# Tuning an antibody Fv against a bacterial NIPSNAP domain

The target is a bacterial NIPSNAP domain-containing protein, possibly a single domain of it. The antibody Fv is modelled against a site spanning helices and neighboring strands.

Target: MSEEANVIQELRIYRFHPGQKKTFLKEFRKARLFMKKYGVTFVAAWENPDRDDEFIWMRSFADAKAREKAIEAYYGSPEWQKIVGRIRPTIRRREVRVMKELKVPARG

Starting Fv: VH: EVQLQQSGAELVKPGASVKISCKASGYYFINYDINWVKQSRGKSLEWIGYIDVLLGETNYNQRFKGKATLTVDKSSSTAYIQLNSLTSEDSAVYYCARQGWFDNVYLDYWGQGTSVTVSS VL: DIVMTQTTSSLSASLGDRVTISCRASQDIYNKLNWYQQKPDGTVKLLLYYSWLLKSGVPSRFSGSGSGTDYSLTISNLEPEDIATYYCQQGYDLPLTFGGGTKLEIK

Folding the sequences together gives this model.
Amino acid sequence: MSEEANVIQELRIYRFHPGQKKTFLKEFRKARLFMKKYGVTFVAAWENPDRDDEFIWMRSFADAKAREKAIEAYYGSPEWQKIVGRIRPTIRRREVRVMKELKVPARG
Amino acid sequence: EVQLQQSGAELVKPGASVKISCKASGYYFINYDINWVKQSRGKSLEWIGYIDVLLGETNYNQRFKGKATLTVDKSSSTAYIQLNSLTSEDSAVYYCARQGWFDNVYLDYWGQGTSVTVSS
Amino acid sequence: DIVMTQTTSSLSASLGDRVTISCRASQDIYNKLNWYQQKPDGTVKLLLYYSWLLKSGVPSRFSGSGSGTDYSLTISNLEPEDIATYYCQQGYDLPLTFGGGTKLEIK
């Protein structure tokens, strides 16, 4: 992509039901395997050292149209259908930040 | 193409019940929640609640608890709202709508609406 | 409940005009603001979500902006098909709540 202006990035913060983070991570590893196939770019994942019920990750799309297409393809995939019944029930709450890149030049 | 097809208009007497259907097509039904919205004549949109299609769990606007019951039939990809003990205040258009994939609750596809008229 | 206010209930404009419709939330909703178009026949569709994300298939003349409690929808080149009522809706907290609507008419 020659222009980065329309890239959509999502910071996703999940909170789990008690005791469910381990189950979520097991299924998330499977979910990650087919993200690229369906147009979802995995960026990174983190945990919050102050909370044992939290998972933080980012995904990226070329633009808003690509995002809509990828979301429909990914969550409509046979691979997703095999795991949805195990992964979705682990999540109590989702917080999402939809972000555009802001250039913050260093002095110099 | 995502579509939500609702059942037809209802003319009912006070005290009756009505059940409105919302048949989904063009996507995997269990992946998205279904919301219901009421619009009385000449008024704004009022959220009734949603149903988690995968789990069957519901969340209702407090104003509609006891009035509305949300259900799904996964095998037919159909969501339902049942409205009980109808009064003239329940006369409205009722919409089903699919919830998108964000913590921002937005309704990305809507049914055509079902008119319910309660008359004595 | 979060109250959504659209102070302009009716707005008249000419074809080709730039039109802005305002919406205010009773508290910060962190850009979790959505816009809907309801045609006279009752058909409802999503225009924008998350304040500024354009739904696929919606013409690029529609745009959204705002943050905190104050949000707006802009139509940059008014077309006859834009005759409709426009609703904002907060998706931040339950119960979901809608603004009172802004009816757009072409003069």

All structures here are predicted, and every effect on binding is a computed judgment of the modelled interface, not a measurement. H: and L: mark the binder's heavy and light chains, numbered sequentially, while unprefixed residues belong to the target.

## Trial 1

In H:Tyr28→Phe/H:Gly100→Leu, the old CDR-H1 tyrosine lies against Gly76 and Gln81, while the CDR-H3 glycine has no stable contact. The predicted effect is strongly positive, and this becomes the running best. H:Phe28 packs against Trp80, Gln81 and Val84, and H:Leu100 reaches Tyr75. Better burial of nonpolar helix surface probably outweighs two lost hydrogen bonds, though neither substitution can be credited alone.

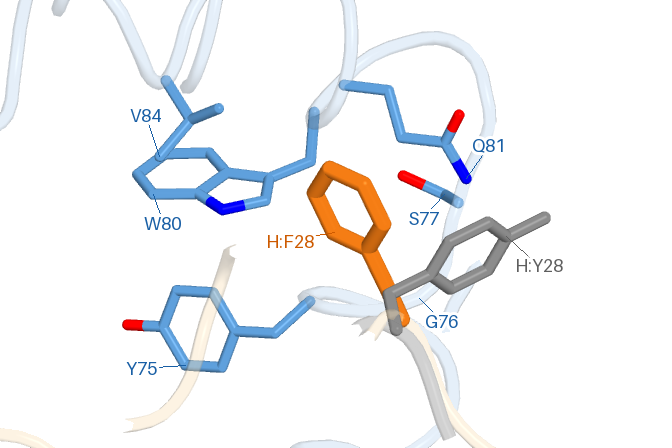
H:Tyr28→Phe near Trp80, Gln81 and Val84, with the old side chain gray, the new one orange and target residues blue. Here and below, any dashes link polar atoms that lie close in one sampled model; the text goes by what most predictions agree on, which may be fewer bonds.

## Trial 2

Next is H:Asn31→Asp/H:Asp103→Gly. The asparagine contacts Tyr75 and hydrogen-bonds to Trp80 and Arg88, while the aspartate touches Glu95 and bonds to the Val96 backbone. The predicted effect is strongly negative. No reliable pose emerges, so contacts cannot explain it, although a charge beside aromatic rings and a floppier CDR-H3 are plausible liabilities.

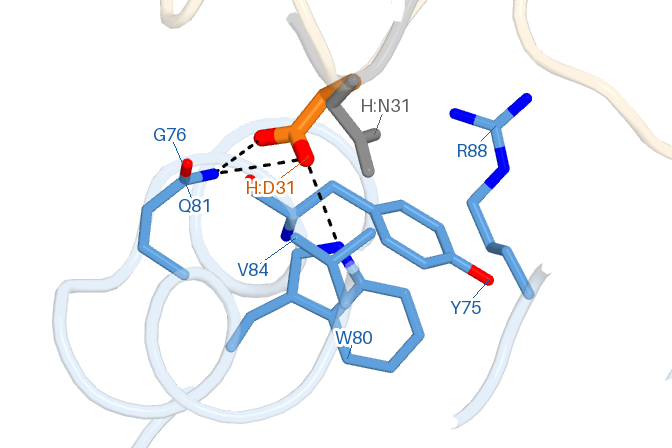
H:Asn31→Asp with Tyr75, Trp80 and Arg88.

## Trial 3

H:Asp103→Tyr/H:Tyr106→Gln replaces that same aspartate at Glu95 and Val96, plus a tyrosine with no consistent target partner. Here the predicted effect is negative. H:Tyr103 packs against Arg67, Ile71 and Val96, but the backbone hydrogen bond disappears. A bulky ring may suit this spot less than a small polar group.

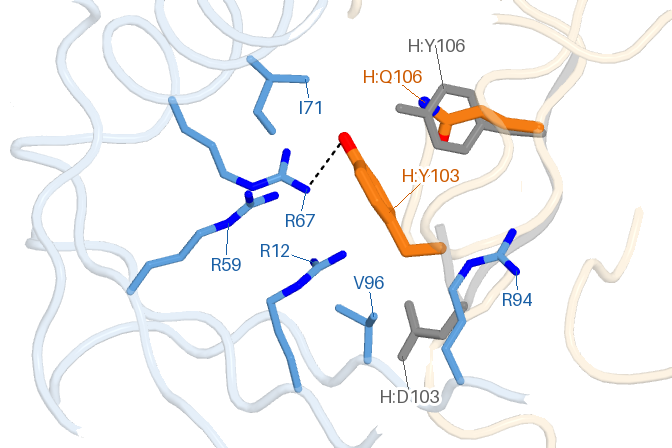
H:Asp103→Tyr/H:Tyr106→Gln near Arg67, Ile71 and Val96, with the old binder overlaid on the new pose.

## Trial 4

H:Asp52→Gln/H:Arg98→Met changes two residues that form salt bridges, to Arg88 and Glu72 respectively. The pair has a negative predicted effect. Neither neutral replacement holds a contact, and L:Lys55 also loses its bridge to Glu68. Poorer charge pairing is the likely cost, though the bridges need not matter equally.

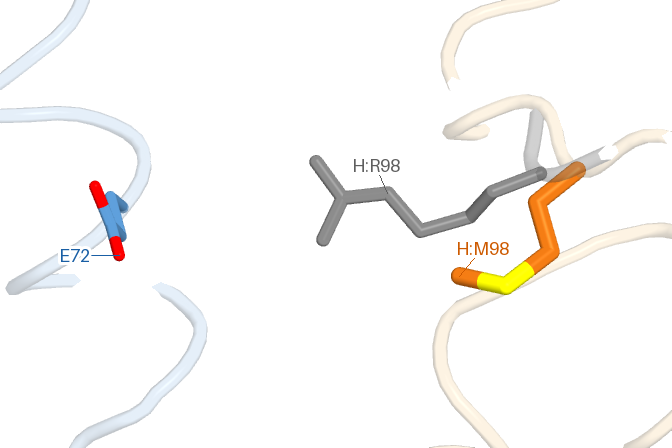
H:Arg98→Met beside Glu72.

## Trial 5

With H:Arg98→Thr/L:Ser56→Asn, the starting contacts are the Glu72 salt bridge and a hydrogen bond from the CDR-L2 serine's backbone to Glu68. The predicted effect is negative by a wide margin. L:Asn56 keeps that bond and adds one to the Lys65 backbone, whereas H:Thr98 finds no partner. Suspicion falls on leaving Glu72 without its countercharge.

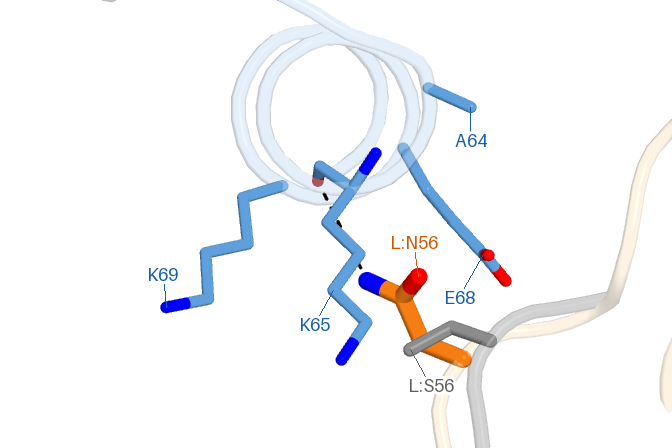
L:Ser56→Asn with Lys65 and Glu68.

## Trial 6

H:Tyr32→Ile/H:Asp52→Glu alters a tyrosine that grazes Glu72, Tyr75 and Arg88, and the aspartate paired with Arg88. A large negative effect is predicted. H:Ile32 loses touch with the target, and the longer H:Glu52 only brushes Arg88 despite keeping its charge. H:Leu100 also leaves Tyr75, so the tyrosine may support nearby packing.

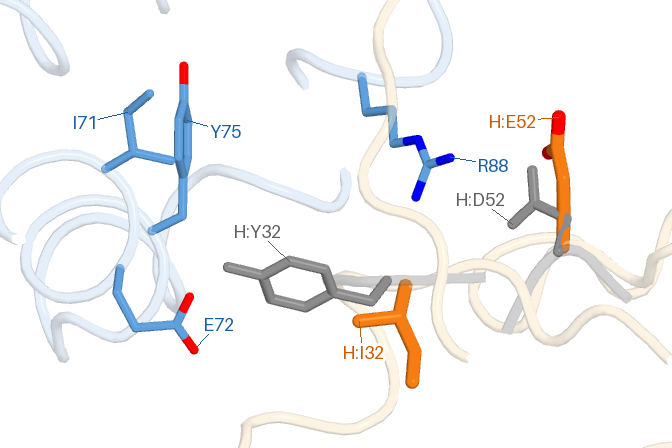
H:Tyr32→Ile/H:Asp52→Glu with Glu72, Tyr75 and Arg88.

## Trial 7

H:Tyr32→Arg/H:Leu55→Ile revisits the tyrosine near Glu72, Tyr75 and Arg88, along with a CDR-H2 leucine just touching Pro89. The predicted effect comes out negative. H:Arg32 gains a salt bridge to Glu72, but H:Ile55 makes no lasting contact, H:Phe28 leaves Trp80 and H:Leu100 again leaves Tyr75. The extra bridge apparently cannot repay the lost packing.

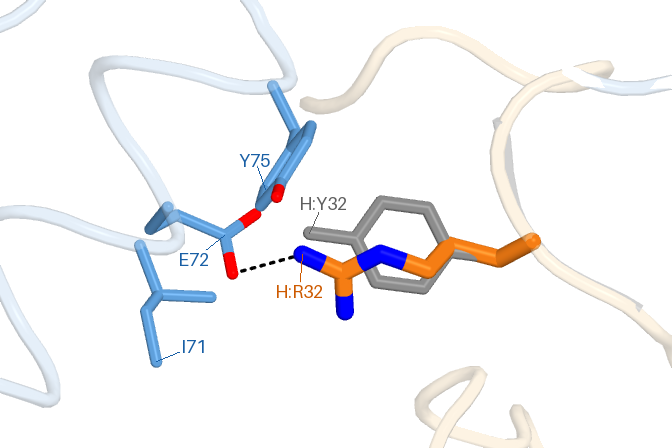
H:Tyr32→Arg with Ile71, Glu72 and Tyr75.

## Trial 8

In H:Leu54→Val/L:Ser56→Leu, the original leucine rests on Arg88 and Pro89, and the serine's backbone bonds to Glu68. The predicted effect is sharply negative. L:Leu56 preserves that bond, but H:Val54 reaches only Arg88, and H:Phe28 slips off Trp80 and Val84. Valine may be too short here, although the light-chain substitution could contribute.

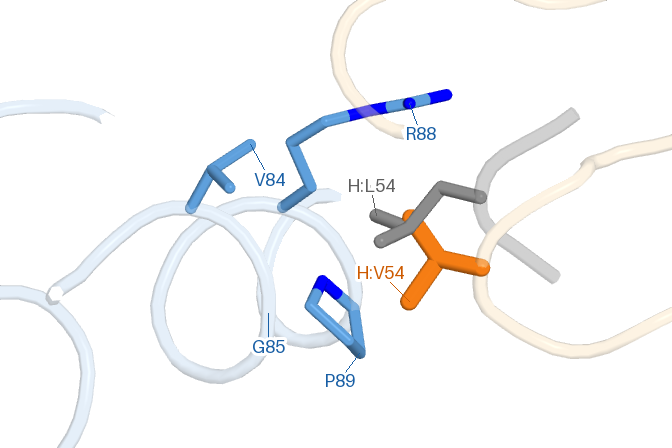
H:Leu54→Val with Arg88 and Pro89.

## Trial 9

H:Val105→Pro/L:Leu94→Tyr changes residues in CDR-H3 and CDR-L3, neither regularly touching the target. The predicted effect is positive, so both join the running best. H:Pro105 only skims Arg94, and L:Tyr94 stays out of contact. Elsewhere, H:Trp101 gains packing on Ile91 and a backbone bond to Arg94, H:Leu54 reaches Val84, and H:Asp103 releases Glu95 and Val96. The benefit looks indirect, perhaps from proline restricting the loop's shape.

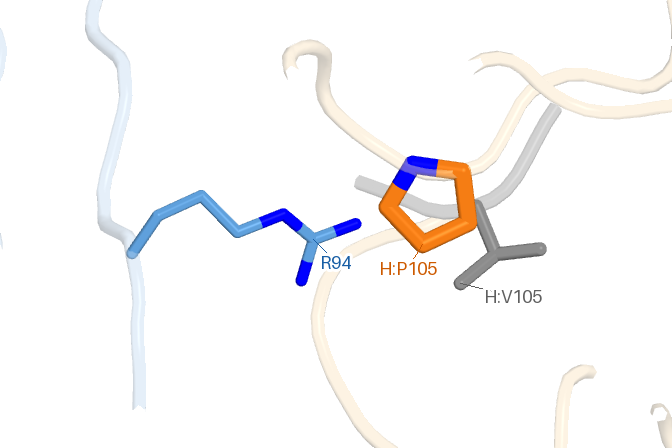
H:Val105→Pro beside Arg94.

## Trial 10

H:Leu54→Gly/L:Leu53→Val shortens two leucines, the first now covering Val84, Gly85 and Arg88, the second Ala64. For this pair the predicted effect is strongly negative. H:Gly54 hardly meets Arg88, and L:Val53 hardly meets Ala64. Both helical patches probably lose useful nonpolar cover.

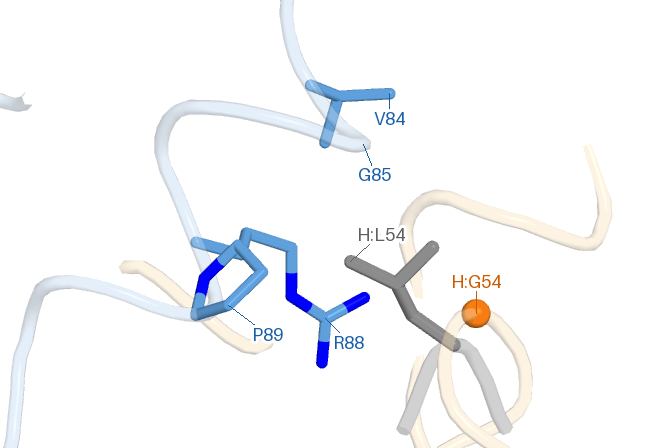
H:Leu54→Gly with Val84, Gly85 and Arg88.

## Trial 11

H:Leu54→Asp/L:Tyr50→Ser replaces the leucine over Val84, Gly85 and Arg88, and a CDR-L2 tyrosine lying on Val98. Again a large negative effect is predicted. H:Asp54 forms no bridge to Arg88, and L:Ser50 scarcely reaches Val98. Position H:54 seems to need nonpolar bulk against the arginine's aliphatic stem, though the missing ring may also hurt.

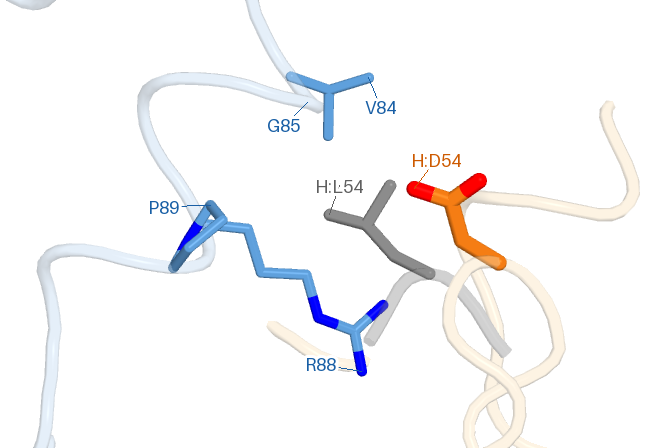
H:Leu54→Asp with Val84, Gly85 and Arg88.

## Trial 12

L:Tyr50→Arg/L:Leu53→Tyr changes the residues packed against Val98 and Ala64. Their joint predicted effect is negative. L:Tyr53 keeps Ala64 and adds Ile8, but L:Arg50 has no stable partner, and L:Trp52 loses Ile8 and Lys100. Arginine is probably poor cover for a valine, and the new ring may displace the tryptophan.

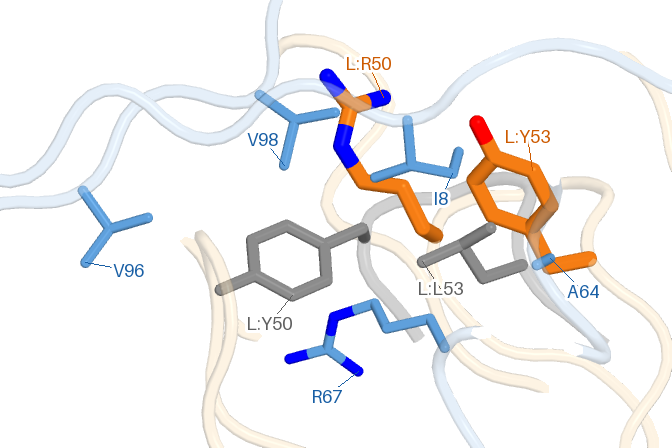
L:Tyr50→Arg/L:Leu53→Tyr with Ile8, Ala64 and Val98.

## Trial 13

In H:Phe28→Leu/L:Tyr49→Phe, the phenylalanine starts on Gln81 and Val84, and the framework tyrosine lightly touches Arg67 and Glu68. The predicted effect is about neutral, leaving the running best unchanged. H:Leu28 keeps Gln81, H:Ile30 takes over Val84, and L:Phe49 still grazes Arg67. Neither the ring at H:28 nor the hydroxyl at L:49 appears essential.

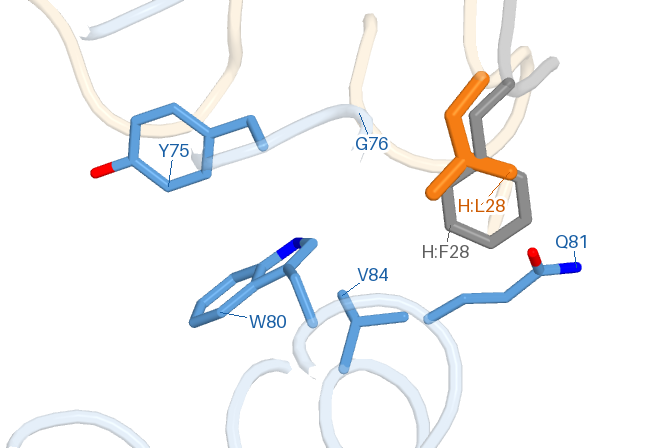
H:Phe28→Leu with Gln81 and Val84.

## Trial 14

H:Asp52→Ser/H:Leu100→Phe involves the Arg88 salt bridge and the packing on Tyr75. Essentially no change is predicted, and neither is kept. H:Ser52 only brushes Arg88, while H:Phe100 maintains the Tyr75 contact. The bridge may be dispensable, or the larger ring may offset its loss.

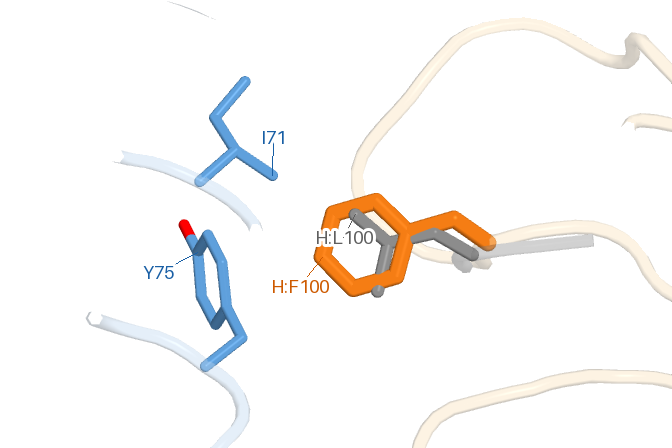
H:Leu100→Phe with Ile71 and Tyr75.

## Trial 15

H:Asp33→Asn/H:Asn104→Asp changes an aspartate currently without a steady partner and an asparagine bonded to the Val96 backbone. The predicted effect is positive, making this the running best. The new residues only graze Arg88 and Val96 respectively, but H:Asp103 trades its backbone bond to Arg94 for a salt bridge with Arg12. Moving negative charge into CDR-H3 may suit these arginine-rich strands, though the substitutions are not tested separately.

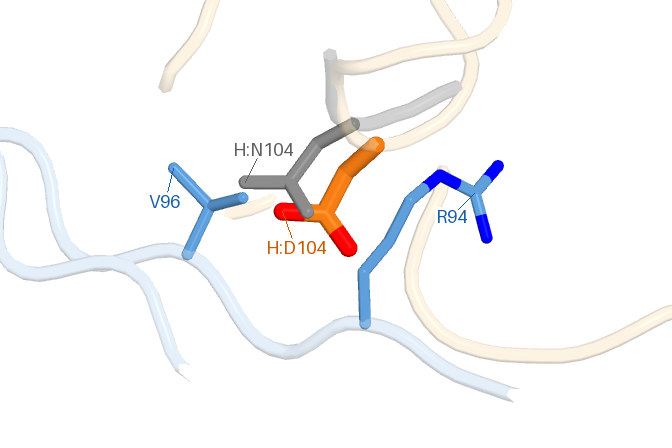
H:Asn104→Asp with Arg94 and Val96.

## Trial 16

H:Phe28→Leu/L:Ser56→Asn replaces residues contacting Gln81 and Glu68 respectively. The predicted effect is roughly neutral, so the running best stands. H:Leu28 retains Gln81, and L:Asn56 holds Glu68 while adding contacts with Lys65. This apparent tolerance of asparagine points to H:Arg98→Thr as the main problem in trial 5.

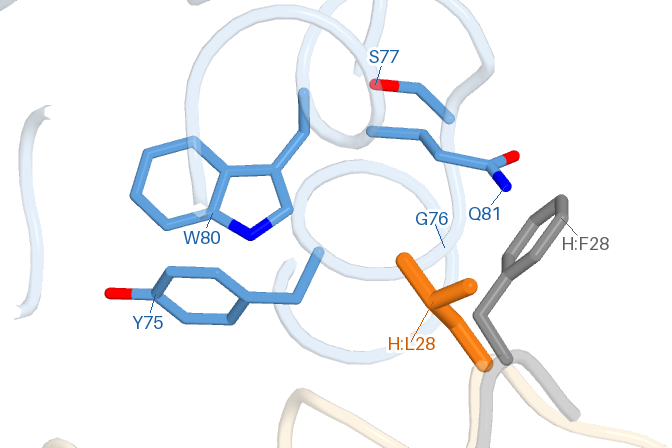
H:Phe28→Leu with Trp80 and Gln81.

## Trial 17

H:Asp52→Tyr/H:Arg98→Ser returns to the residues bridging to Arg88 and Glu72. The predicted effect is heavily negative. H:Tyr52 packs and hydrogen-bonds against Arg88, but H:Ser98 has no partner, and H:Tyr32 loses its bond to Glu72. Stripping that glutamate of both partners is the likelier cause.

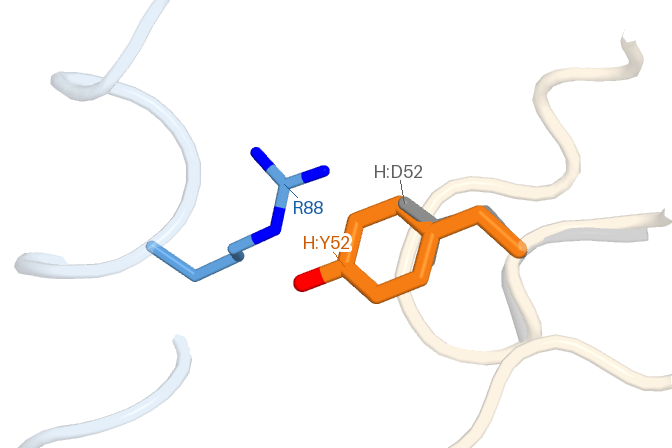
H:Asp52→Tyr beside Arg88.

## Trial 18

In H:Tyr109→Phe/L:Leu53→Gln, the tyrosine just reaches Glu68 and the leucine sits on Ala64. A negative effect is predicted. H:Phe109 loses contact, L:Gln53 stays on Ala64, and the bridge from H:Asp103 to Arg12 disappears. That loss, or a polar group against alanine, may be responsible, but the contacts do not settle it.

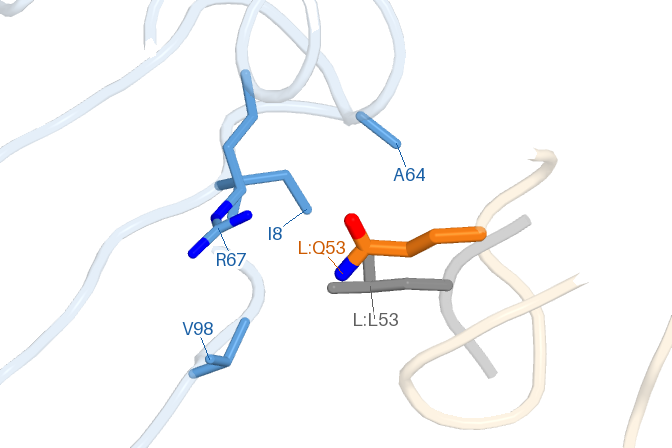
L:Leu53→Gln with Ile8, Ala64 and Val98.

## What this target wants from a binder

The overall best comes from trial 15. It carries H:Tyr28→Phe/H:Asp33→Asn/H:Gly100→Leu/H:Asn104→Asp/H:Val105→Pro/L:Leu94→Tyr, with a confidently modelled interface and a strongly positive predicted effect relative to the start.

Final Fv: VH: EVQLQQSGAELVKPGASVKISCKASGYFFINYNINWVKQSRGKSLEWIGYIDVLLGETNYNQRFKGKATLTVDKSSSTAYIQLNSLTSEDSAVYYCARQLWFDDPYLDYWGQGTSVTVSS VL: DIVMTQTTSSLSASLGDRVTISCRASQDIYNKLNWYQQKPDGTVKLLLYYSWLLKSGVPSRFSGSGSGTDYSLTISNLEPEDIATYYCQQGYDYPLTFGGGTKLEIK

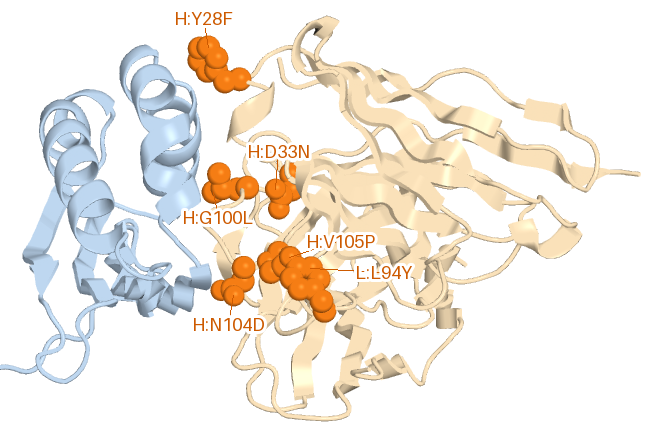
The final complex, with the target pale blue, the binder pale orange and side chains that differ from the start as orange spheres.

The predictions favor nonpolar cover on the helices: leucine at H:54 against Arg88, leucine or phenylalanine at H:100 against Tyr75 and at H:28 against Gln81, and leucine at L:53 against Ala64. Aromatics carry much of the rest. H:Trp101 and H:Phe102 pack around Arg88 and Ile91, with the phenylalanine also reaching Tyr14, Tyr75 and Trp80. On the strands, L:Tyr50 covers Val98, and L:Trp52 covers Ile8 and Lys100.

Among polar residues, the predictions favor H:Arg98 and H:Tyr32 at Glu72, H:Asp103 at Arg12 and Arg67, and H:Asn31 at Trp80. L:Lys55 pairs with Glu68 but is untested, and the bridge from H:Asp52 to Arg88 looks more negotiable.

With substitutions always paired, individual preferences remain inferences. Still, the predictions argue against removing H:Arg98, shrinking or charging H:Leu54, giving up the ring at L:50, or adding a contact at the expense of neighboring packing.